The nanobody covers a surface of a DUF1653 domain-containing protein from an unclassified Sphingobium that is made up of short stretches of strand, the loops beside them and a segment near the C-terminus. Every structure and outcome described here is a computer prediction, and none has been tested in the laboratory.

Target sequence: MNTRRKPAAAKADPRKSIERLLAEHNEHRRLVGKNFVHRASGDSYQLLALAHTESGNELVAVYCLNAMSRLKFTRPMTEFLDRFEEGLGIKQETE

Starting nanobody: QVQLQESGGGLVQAGGSLRLSCAASGSISSIRQTGWYRQAPGKLRELVAAISKRGNTVYADSVKGRFTISRDNAKNTVYLQMNSLKAEDTAVYYCNAYLWSGGVGSHYWGQGTQVTVSS

Here is the predicted structure of the unmutated complex.
Amino acid sequence: MNTRRKPAAAKADPRKSIERLLAEHNEHRRLVGKNFVHRASGDSYQLLALAHTESGNELVAVYCLNAMSRLKFTRPMTEFLDRFEEGLGIKQETE
Amino acid sequence: QVQLQESGGGLVQAGGSLRLSCAASGSISSIRQTGWYRQAPGKLRELVAAISKRGNTVYADSVKGRFTISRDNAKNTVYLQMNSLKAEDTAVYYCNAYLWSGGVGSHYWGQGTQVTVSS
């Protein structure tokens, strides 16, 4: 006797549309290349790129300490903006 | 409340050197970064160099290898050693302190010191 199994329900794809991924990137694109200050430590970092995680498509900041950029770090972009302040580089008033 | 006093600016020939000083006073325990910014006439203010409380440094590409930022904690003073000066370095140089306290970031500025590099 064959036991018939119900097919598993298809799981929702967690990925965002290409249009949404581009919109998220474009929202923050002017920040790429700029210096940021980690608020608590005062250490200076450079935002190198924006990326999305492959699983879940979370927008992340890719950044390095100083110009010696072999050590790269990532953090969700919302958390990056909470913990880092845009440096006073090119413009006197950026707010 | 932080007060910043710059000194060491002046007139110098191209290829020469100057050392700027920024002495901090007041509620300095909250300072997380001290840095130098410069502004030439008709241009936007730009970062030159900064040093964090832990000694992490950053430099503008245009000054790397020529300028050195350092700090004397005993004197609460940050220095900018400027070597191999060029006409393009002519600007008013401002000291800035970034403070982080009670979840609030603040910037304090000195009044500026003129650096003029002649050919």
């Amino acid at each position: 006797m064959n036991t018939r199994r119900k097919p598993a329900a298809a799981k929702a794809d967690p990925r965002k549309s290409i249009e949404r991924l581009l919109a998220e990137h474009n929202e923050h694109r002017r920040l790429v290349g700029k210096n940021f200050v980690h608020r608590a430590s005062g250490d200076s970092y450079q935002l190198l790129a924006l990326a999305h995680t492959e699983s879940g498509n979370e927008l992340v900041a890719v950044y390095c300490l100083n110009a010696m950029s072999r050590l790269k770090f990532t953090r969700p972009m919302t958390e990056f903006l909470d913990r880092f302040e845009e440096g006073l580089g090119i413009k006197q008033e950026t707010e | 409340q932080v007060q910043l006093q710059e000194s060491g600016g002046g007139l110098v020939q191209a290829g020469g050197s100057l050392r700027l000083s920024c002495a901090a006073s007041g509620s300095i325990s909250s300072i997380r970064q001290t840095g130098w910014y410069r502004q030439a006439p008709g241009k936007l203010r730009e970062l030159v160099a900064a040093i964090s409380k832990r000694g992490n440094t950053v430099y503008a590409d245009s000054v790397k290898g020529r300028f050195t930022i350092s700090r004397d904690n005993a004197k609460n003073t940050v220095y900018l050693q400027m070597n191999s000066l060029k006409a393009e370095d002519t600007a008013v140089y401002y000291c800035n302190a970034y403070l982080w306290s009670g979840g609030v970031g603040s910037h304090y500025w000195g009044q500026g010191t003129q650096v003029t590099v002649s050919s």

Residues are numbered sequentially along each chain, without an antibody numbering scheme. Mutations are always in the nanobody, and each mutant is built on the running best and compared with it.

In the starting model, CDR1 residues Arg32 and Gln33 meet the target between Val37 and Ser44. CDR2 gathers around the target's Asp43, which forms a salt bridge with the nanobody's Arg54. CDR3 reaches the target's Arg39 and Glu85, while framework residues rest on its Leu88, Ile90 and Lys91.

Mutating tyrosine 98 to aspartate in CDR3 ranks far worse. The tyrosine lies against the target's Val37, Arg39 and Glu85 and hydrogen bonds to Glu85, whereas the mutant cannot be placed reliably. Aspartate probably fills too little of this space and may also repel the glutamate.

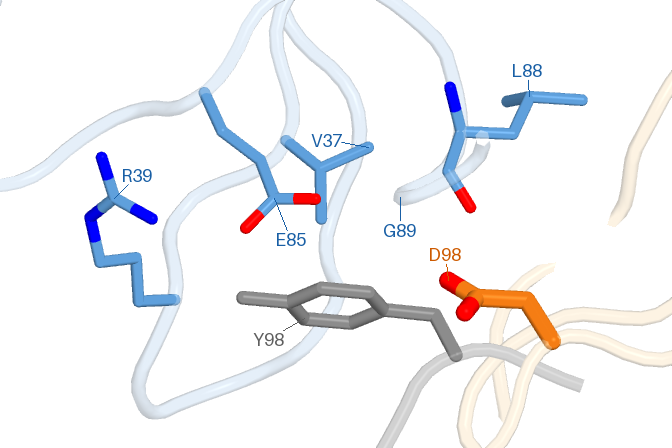
Tyrosine 98 to aspartate near target Val37, Arg39 and Glu85, with the old side chain gray, the new one orange and target residues blue. Here and below, any dashes link polar atoms that lie close in one sampled model; the text counts only contacts that most of the models share.

Tyrosine 98 to glutamate, together with histidine 107 to leucine, also comes out far behind in the prediction. Both original CDR3 side chains hydrogen bond to the target's Glu85, and His107 touches its Leu88. The mutant's binding mode is uncertain, but neither replacement is a natural partner for a carboxylate.

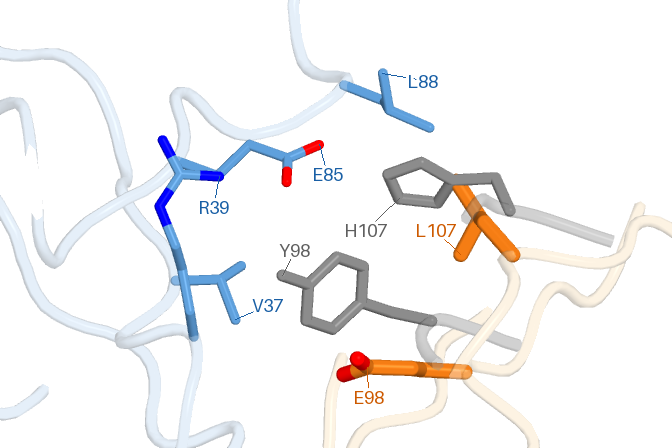
Tyrosine 98 to glutamate and histidine 107 to leucine, overlaid on the earlier pose beside target Arg39, Glu85 and Leu88.

With glutamine 33 to arginine in CDR1 and valine 58 to threonine in CDR2, predicted affinity rises. Arginine keeps the glutamine's contacts with the target's Val37, Gly42 and Ser44, and its longer side chain adds a hydrogen bond to the backbone of Leu88. Threonine stays against the target's Ser44 and hydrogen bonds to Asn66. The nanobody also shifts, giving up some framework contact while its Tyr98 gains a bond to the target's Arg39 backbone. The credit cannot be divided between the mutations, and both enter the running best.

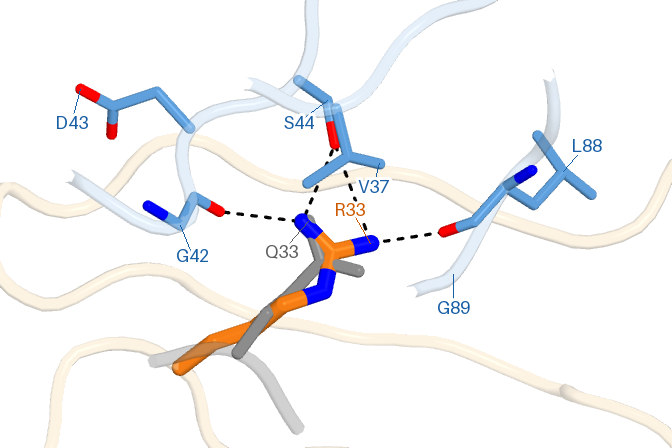
Glutamine 33 to arginine among target Val37, Gly42, Ser44 and Leu88.

Asparagine 56 to glutamine in CDR2 is predicted to destabilize the complex severely. Glutamine retains the hydrogen bond to the target's Ser44 backbone and adds contact with Asp43. However, the nanobody's Arg33 and Thr58 lose their hold on Ser44, and its Thr57 loses a backbone bond to the target's Asn66. Despite some gains elsewhere, the extra length seems to unsettle the neighbors.

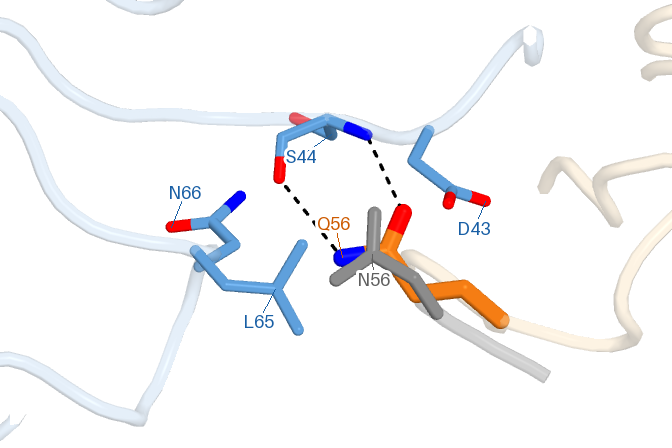
Asparagine 56 to glutamine beside target Asp43, Ser44, Leu65 and Asn66.

Combining arginine 33 to lysine with serine 52 to glycine ranks much worse. Lysine keeps the charge but lacks the branched guanidinium group suited to linking the target's Gly42, Ser44 and Leu88. Glycine removes the CDR2 hydroxyl that bonds to the target's Asp43. No dependable arrangement emerges, and either loss could be responsible.

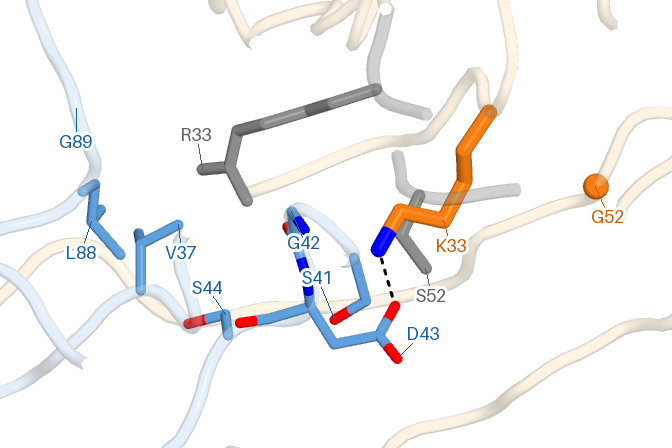
Arginine 33 to lysine and serine 52 to glycine near target Gly42, Asp43, Ser44 and Leu88.

Predicted affinity falls steeply for arginine 33 to threonine plus tyrosine 98 to alanine. In the running best, the arginine spans the target's Gly42 and Leu88, and the tyrosine sits against Arg39 and Ile90. Shrinking both plausibly hollows out the interface, although the mutant's placement is too uncertain to show this.

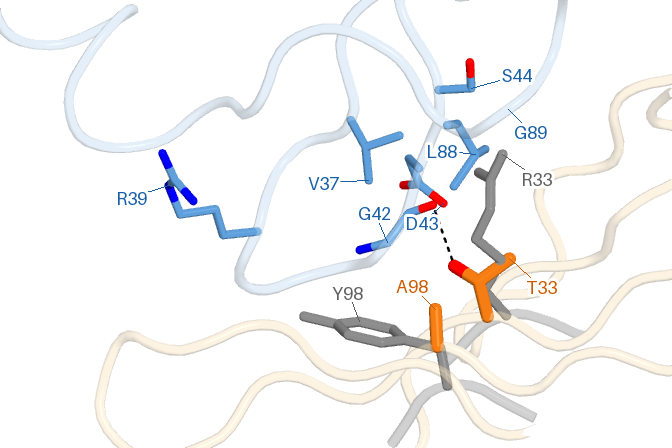
Arginine 33 to threonine and tyrosine 98 to alanine with target Val37, Arg39, Gly42 and Leu88.

Asparagine 56 to isoleucine comes out ahead in the prediction. It gives up the hydrogen bond to the target's Ser44 backbone but still touches that residue, and now reaches Leu65 and Met68. Covering these nonpolar side chains with a compact, branched one appears to be worth more than the lost bond. Ile56 is carried forward.

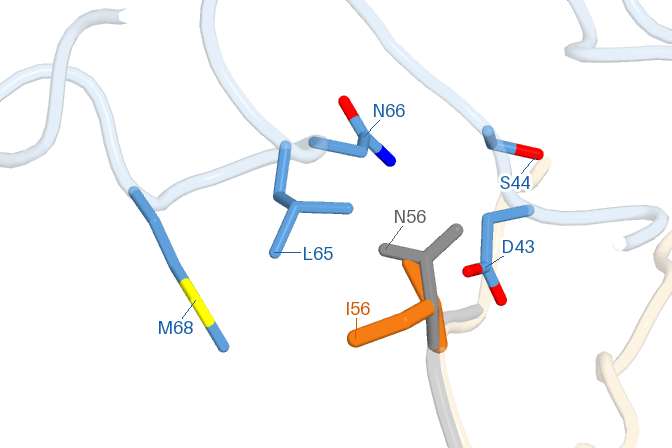
Asparagine 56 to isoleucine facing target Ser44, Leu65 and Met68.

Arginine 33 to leucine, paired with tyrosine 59 to methionine, is predicted to be highly damaging. Leucine touches the target's Val37 and Leu88 but can make none of the arginine's side-chain hydrogen bonds. Tyr59 in CDR2 only grazes the target's Leu88, and methionine makes no lasting contact. Position 33 is the likelier cause, though the pair does not establish it.

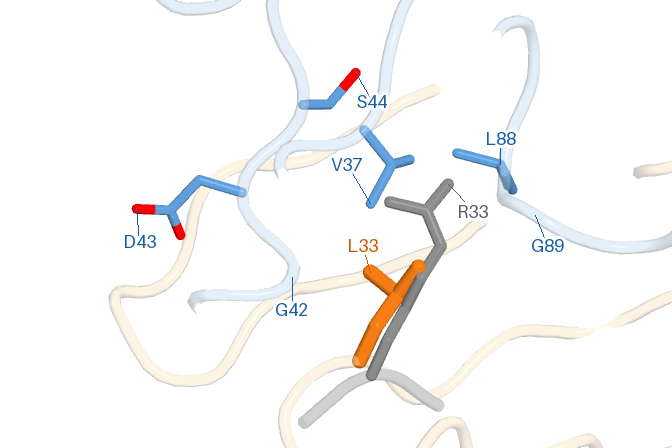
Arginine 33 to leucine near target Val37, Gly42, Ser44 and Leu88.

The mutant with serine 52 to tryptophan and tryptophan 100 to phenylalanine ranks far worse. Ser52 sits close against the target's Asp43, where an indole may not fit, and phenylalanine offers less surface than Trp100 in CDR3 presents to the target's Arg39 and Ala40. These remain guesses because the model finds no convincing way to dock the mutant.

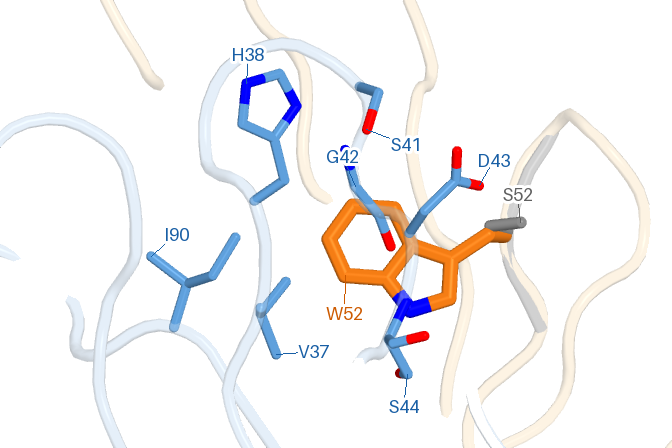
Serine 52 to tryptophan, overlaid on the earlier pose beside target Ser41, Gly42, Asp43 and Ser44.

Tyrosine 59 to glycine with tyrosine 98 to asparagine lands far behind in the prediction. Position 59 stays marginal to the interface. Asn98 still touches the target's Ile90 but loses the packing and backbone hydrogen bond at Arg39, presumably for lack of reach. The glycine could also loosen the nanobody itself.

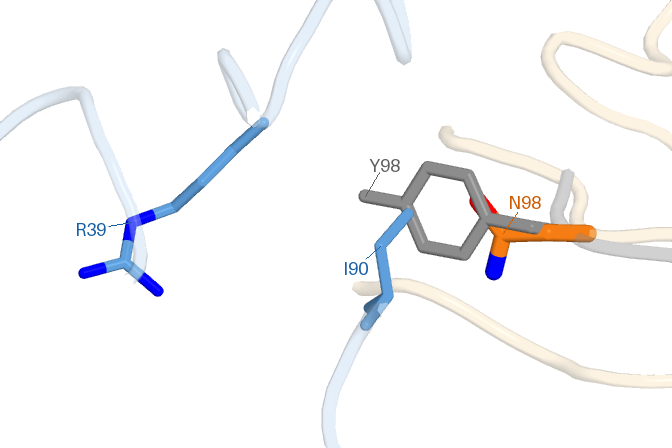
Tyrosine 98 to asparagine with target Arg39 and Ile90.

Changing arginine 33 to glycine and serine 52 to proline sharply lowers predicted affinity. The pair removes side chains that hydrogen bond to the target's Gly42, Asp43, Ser44 and Leu88, and proline may distort CDR2. The model leaves the mutant's position on the target unresolved.

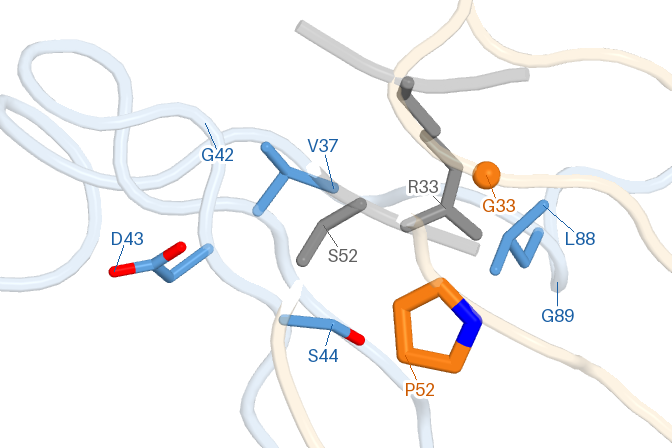
Arginine 33 to glycine and serine 52 to proline near target Gly42, Asp43, Ser44 and Leu88.

On its own, arginine 33 to threonine ranks much worse. Threonine keeps the hydrogen bond to the target's Gly42 backbone but loses Val37, Ser44 and Leu88, and new contacts from the nanobody's Thr58 and Tyr98 do not compensate. This isolates position 33 and suggests that the arginine's reach matters along with its ability to donate hydrogen bonds.

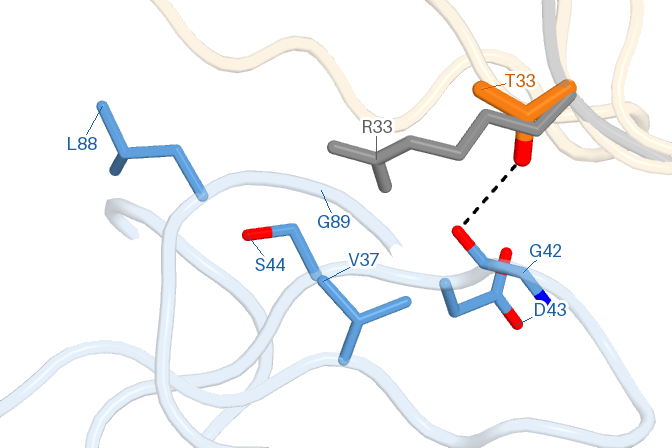
Arginine 33 to threonine among target Val37, Gly42, Ser44 and Leu88.

Arginine 32 to tyrosine together with threonine 58 to leucine is predicted to be strongly destabilizing. Arg32 bonds to the target's Ala40 backbone and touches Ser41, while Thr58 rests on Ser44. The replacements may suit these small target residues poorly, but without a trustworthy model of the complex neither can be singled out.

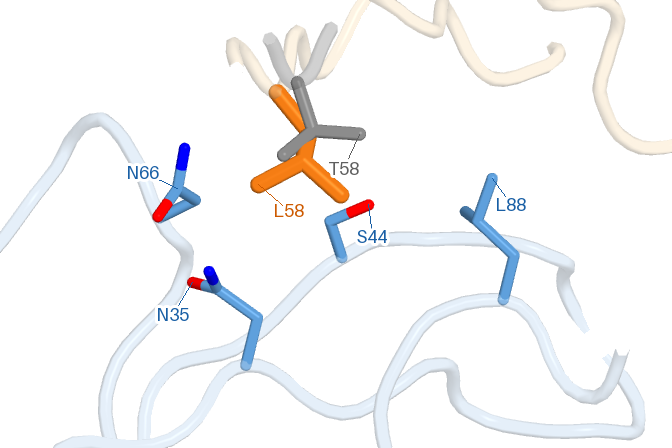
Threonine 58 to leucine near target Asn35, Ser44, Asn66 and Leu88.

For tyrosine 98 to phenylalanine, predicted affinity drops a long way. The ring still lies on the target's Arg39, but the hydrogen bond to that residue's backbone and the contact with Ile90 are gone. Since only a hydroxyl is removed, a ring alone appears insufficient, and the polar group may hold it in place.

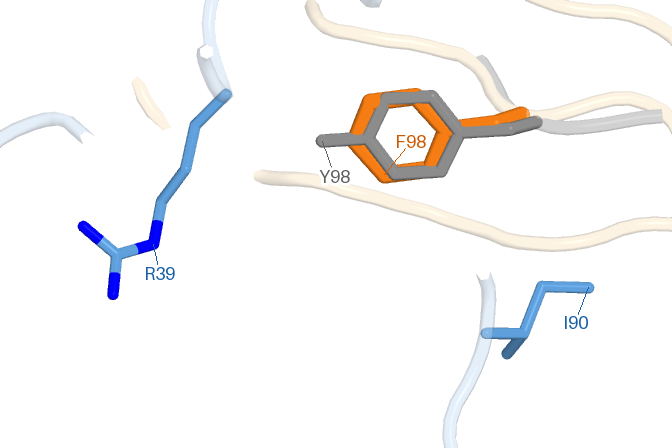
Tyrosine 98 to phenylalanine with target Arg39 and Ile90.

Isoleucine 56 to histidine is predicted to be very damaging. Histidine touches the target's Ser44 and Leu65 but misses Met68. The nanobody's Thr57 also loses its bond to the target's Asn66, and its Tyr98 leaves Ile90. A flat, polar ring seems a poor match for the patch that isoleucine covers.

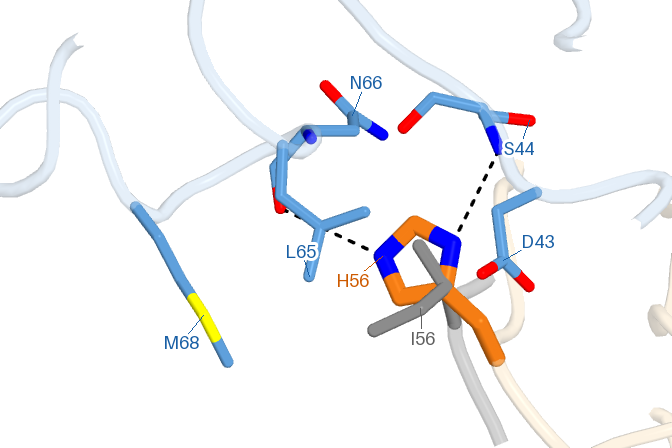
Isoleucine 56 to histidine facing target Ser44, Leu65 and Met68.

Serine 52 to proline combined with isoleucine 56 to methionine ranks far worse. Proline loses the hydrogen bond to the target's Asp43 and only brushes it. Methionine, although nonpolar, trades the target's Ser44, Leu65 and Met68 for Asn66. That could reflect either its own shape or a loop bent by the proline.

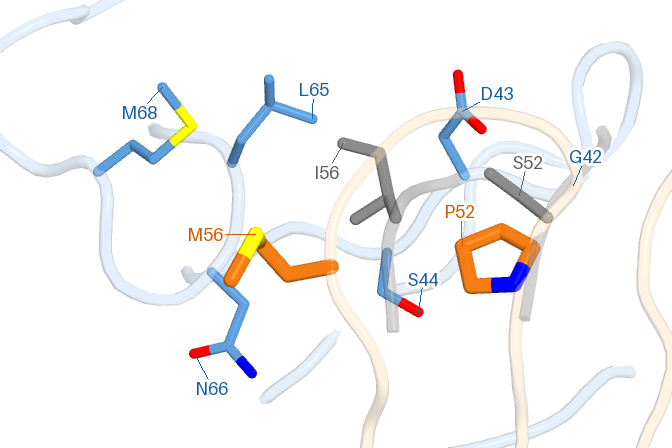
Serine 52 to proline and isoleucine 56 to methionine near target Asp43, Ser44, Leu65, Asn66 and Met68.

Histidine 107 to aspartate comes out behind in the prediction. In the running best, the histidine bonds to the target's Ile90 backbone and lies against Ile90 and Gln92, whereas aspartate keeps only a faint contact with Gln92. A short carboxylate probably replaces neither the ring's surface nor its hydrogen bonding.

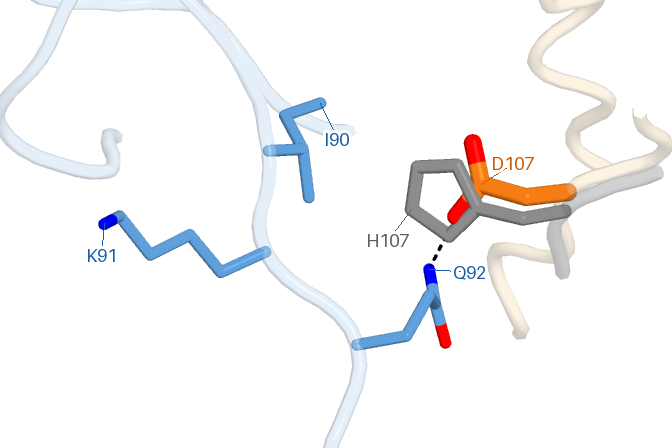
Histidine 107 to aspartate beside target Ile90, Lys91 and Gln92.

Tryptophan 100 to isoleucine plus histidine 107 to threonine brings a large fall in predicted affinity. Isoleucine scarcely reaches the target's Arg39 and Ala40, which the tryptophan covers, and threonine loses Ile90 and only skims Gln92. The smaller side chains seem to leave CDR3 with too little grip.

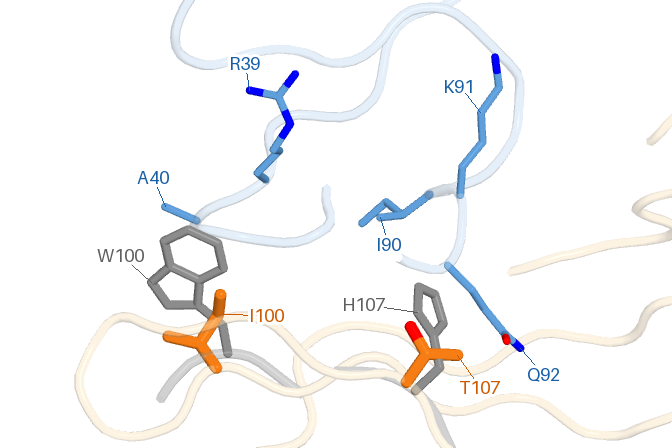
Tryptophan 100 to isoleucine and histidine 107 to threonine with target Arg39, Ala40, Ile90 and Gln92.

Threonine 34 to methionine with tyrosine 98 to tryptophan is predicted to be advantageous. Position 34 in CDR1 has no persistent target contact before or after. Tryptophan keeps the hydrogen bond to the target's Arg39 backbone and the contact with Ile90, and exchanges packing on Arg39 for Glu93. Like tyrosine, it joins a broad ring to a hydrogen bond donor, which may explain why it fits. An indirect contribution from Met34 cannot be excluded, and both mutations are kept.

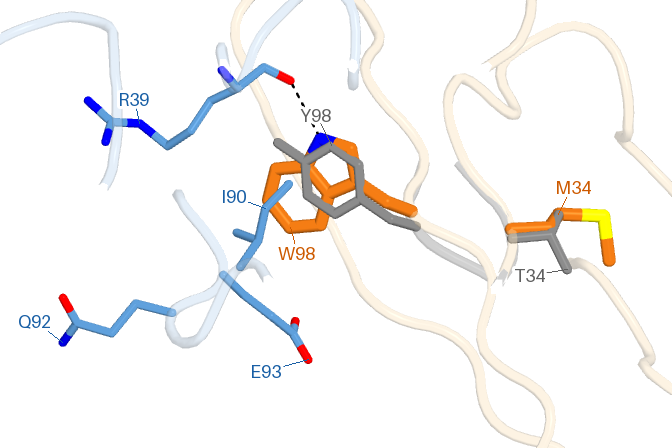
Threonine 34 to methionine and tyrosine 98 to tryptophan, with target Arg39, Ile90, Gln92 and Glu93.

This mutant is the best design overall. It carries Arg33, Met34, Ile56, Thr58 and Trp98, ranks far better than the starting nanobody and has a confidently predicted interface.

Final nanobody: QVQLQESGGGLVQAGGSLRLSCAASGSISSIRRMGWYRQAPGKLRELVAAISKRGITTYADSVKGRFTISRDNAKNTVYLQMNSLKAEDTAVYYCNAWLWSGGVGSHYWGQGTQVTVSS

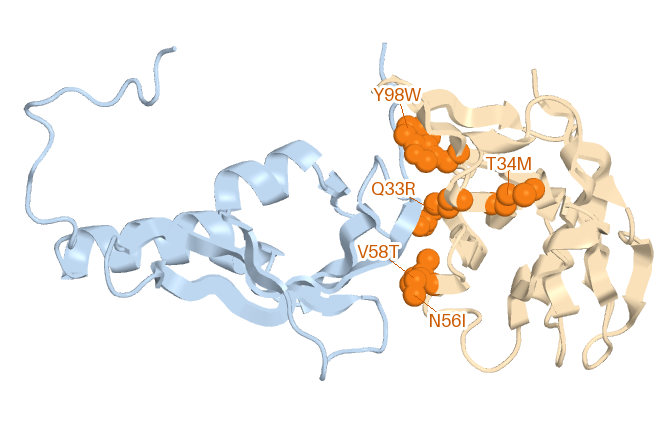
The whole final complex, with the target pale blue, the nanobody pale orange and side chains that differ from the start shown as orange spheres.

Against this target, the predictions favor a binder that hydrogen bonds to exposed loop backbone and covers the nonpolar side chains nearby. Nanobody position 33 does best with arginine, long enough to link the target's Gly42, Ser44 and Leu88. Position 56 favors a compact, branched, nonpolar residue such as isoleucine against the target's Leu65 and Met68. Position 98 favors a large ring that can donate a hydrogen bond to the target's Arg39 backbone, either tyrosine or, as tried alongside Met34, tryptophan. Histidine at 107 suits the target's Ile90.

The best model also retains Ser52 and Arg54 at the target's Asp43, Arg32 at Ser41, Thr58 at Ser44 and Trp100 over Arg39 and Ala40, although none of these was mutated alone. The predictions argue against shortening Arg33, placing glutamine or histidine at 56, removing the ring or its donor at 98, and putting acidic residues at 98 or 107.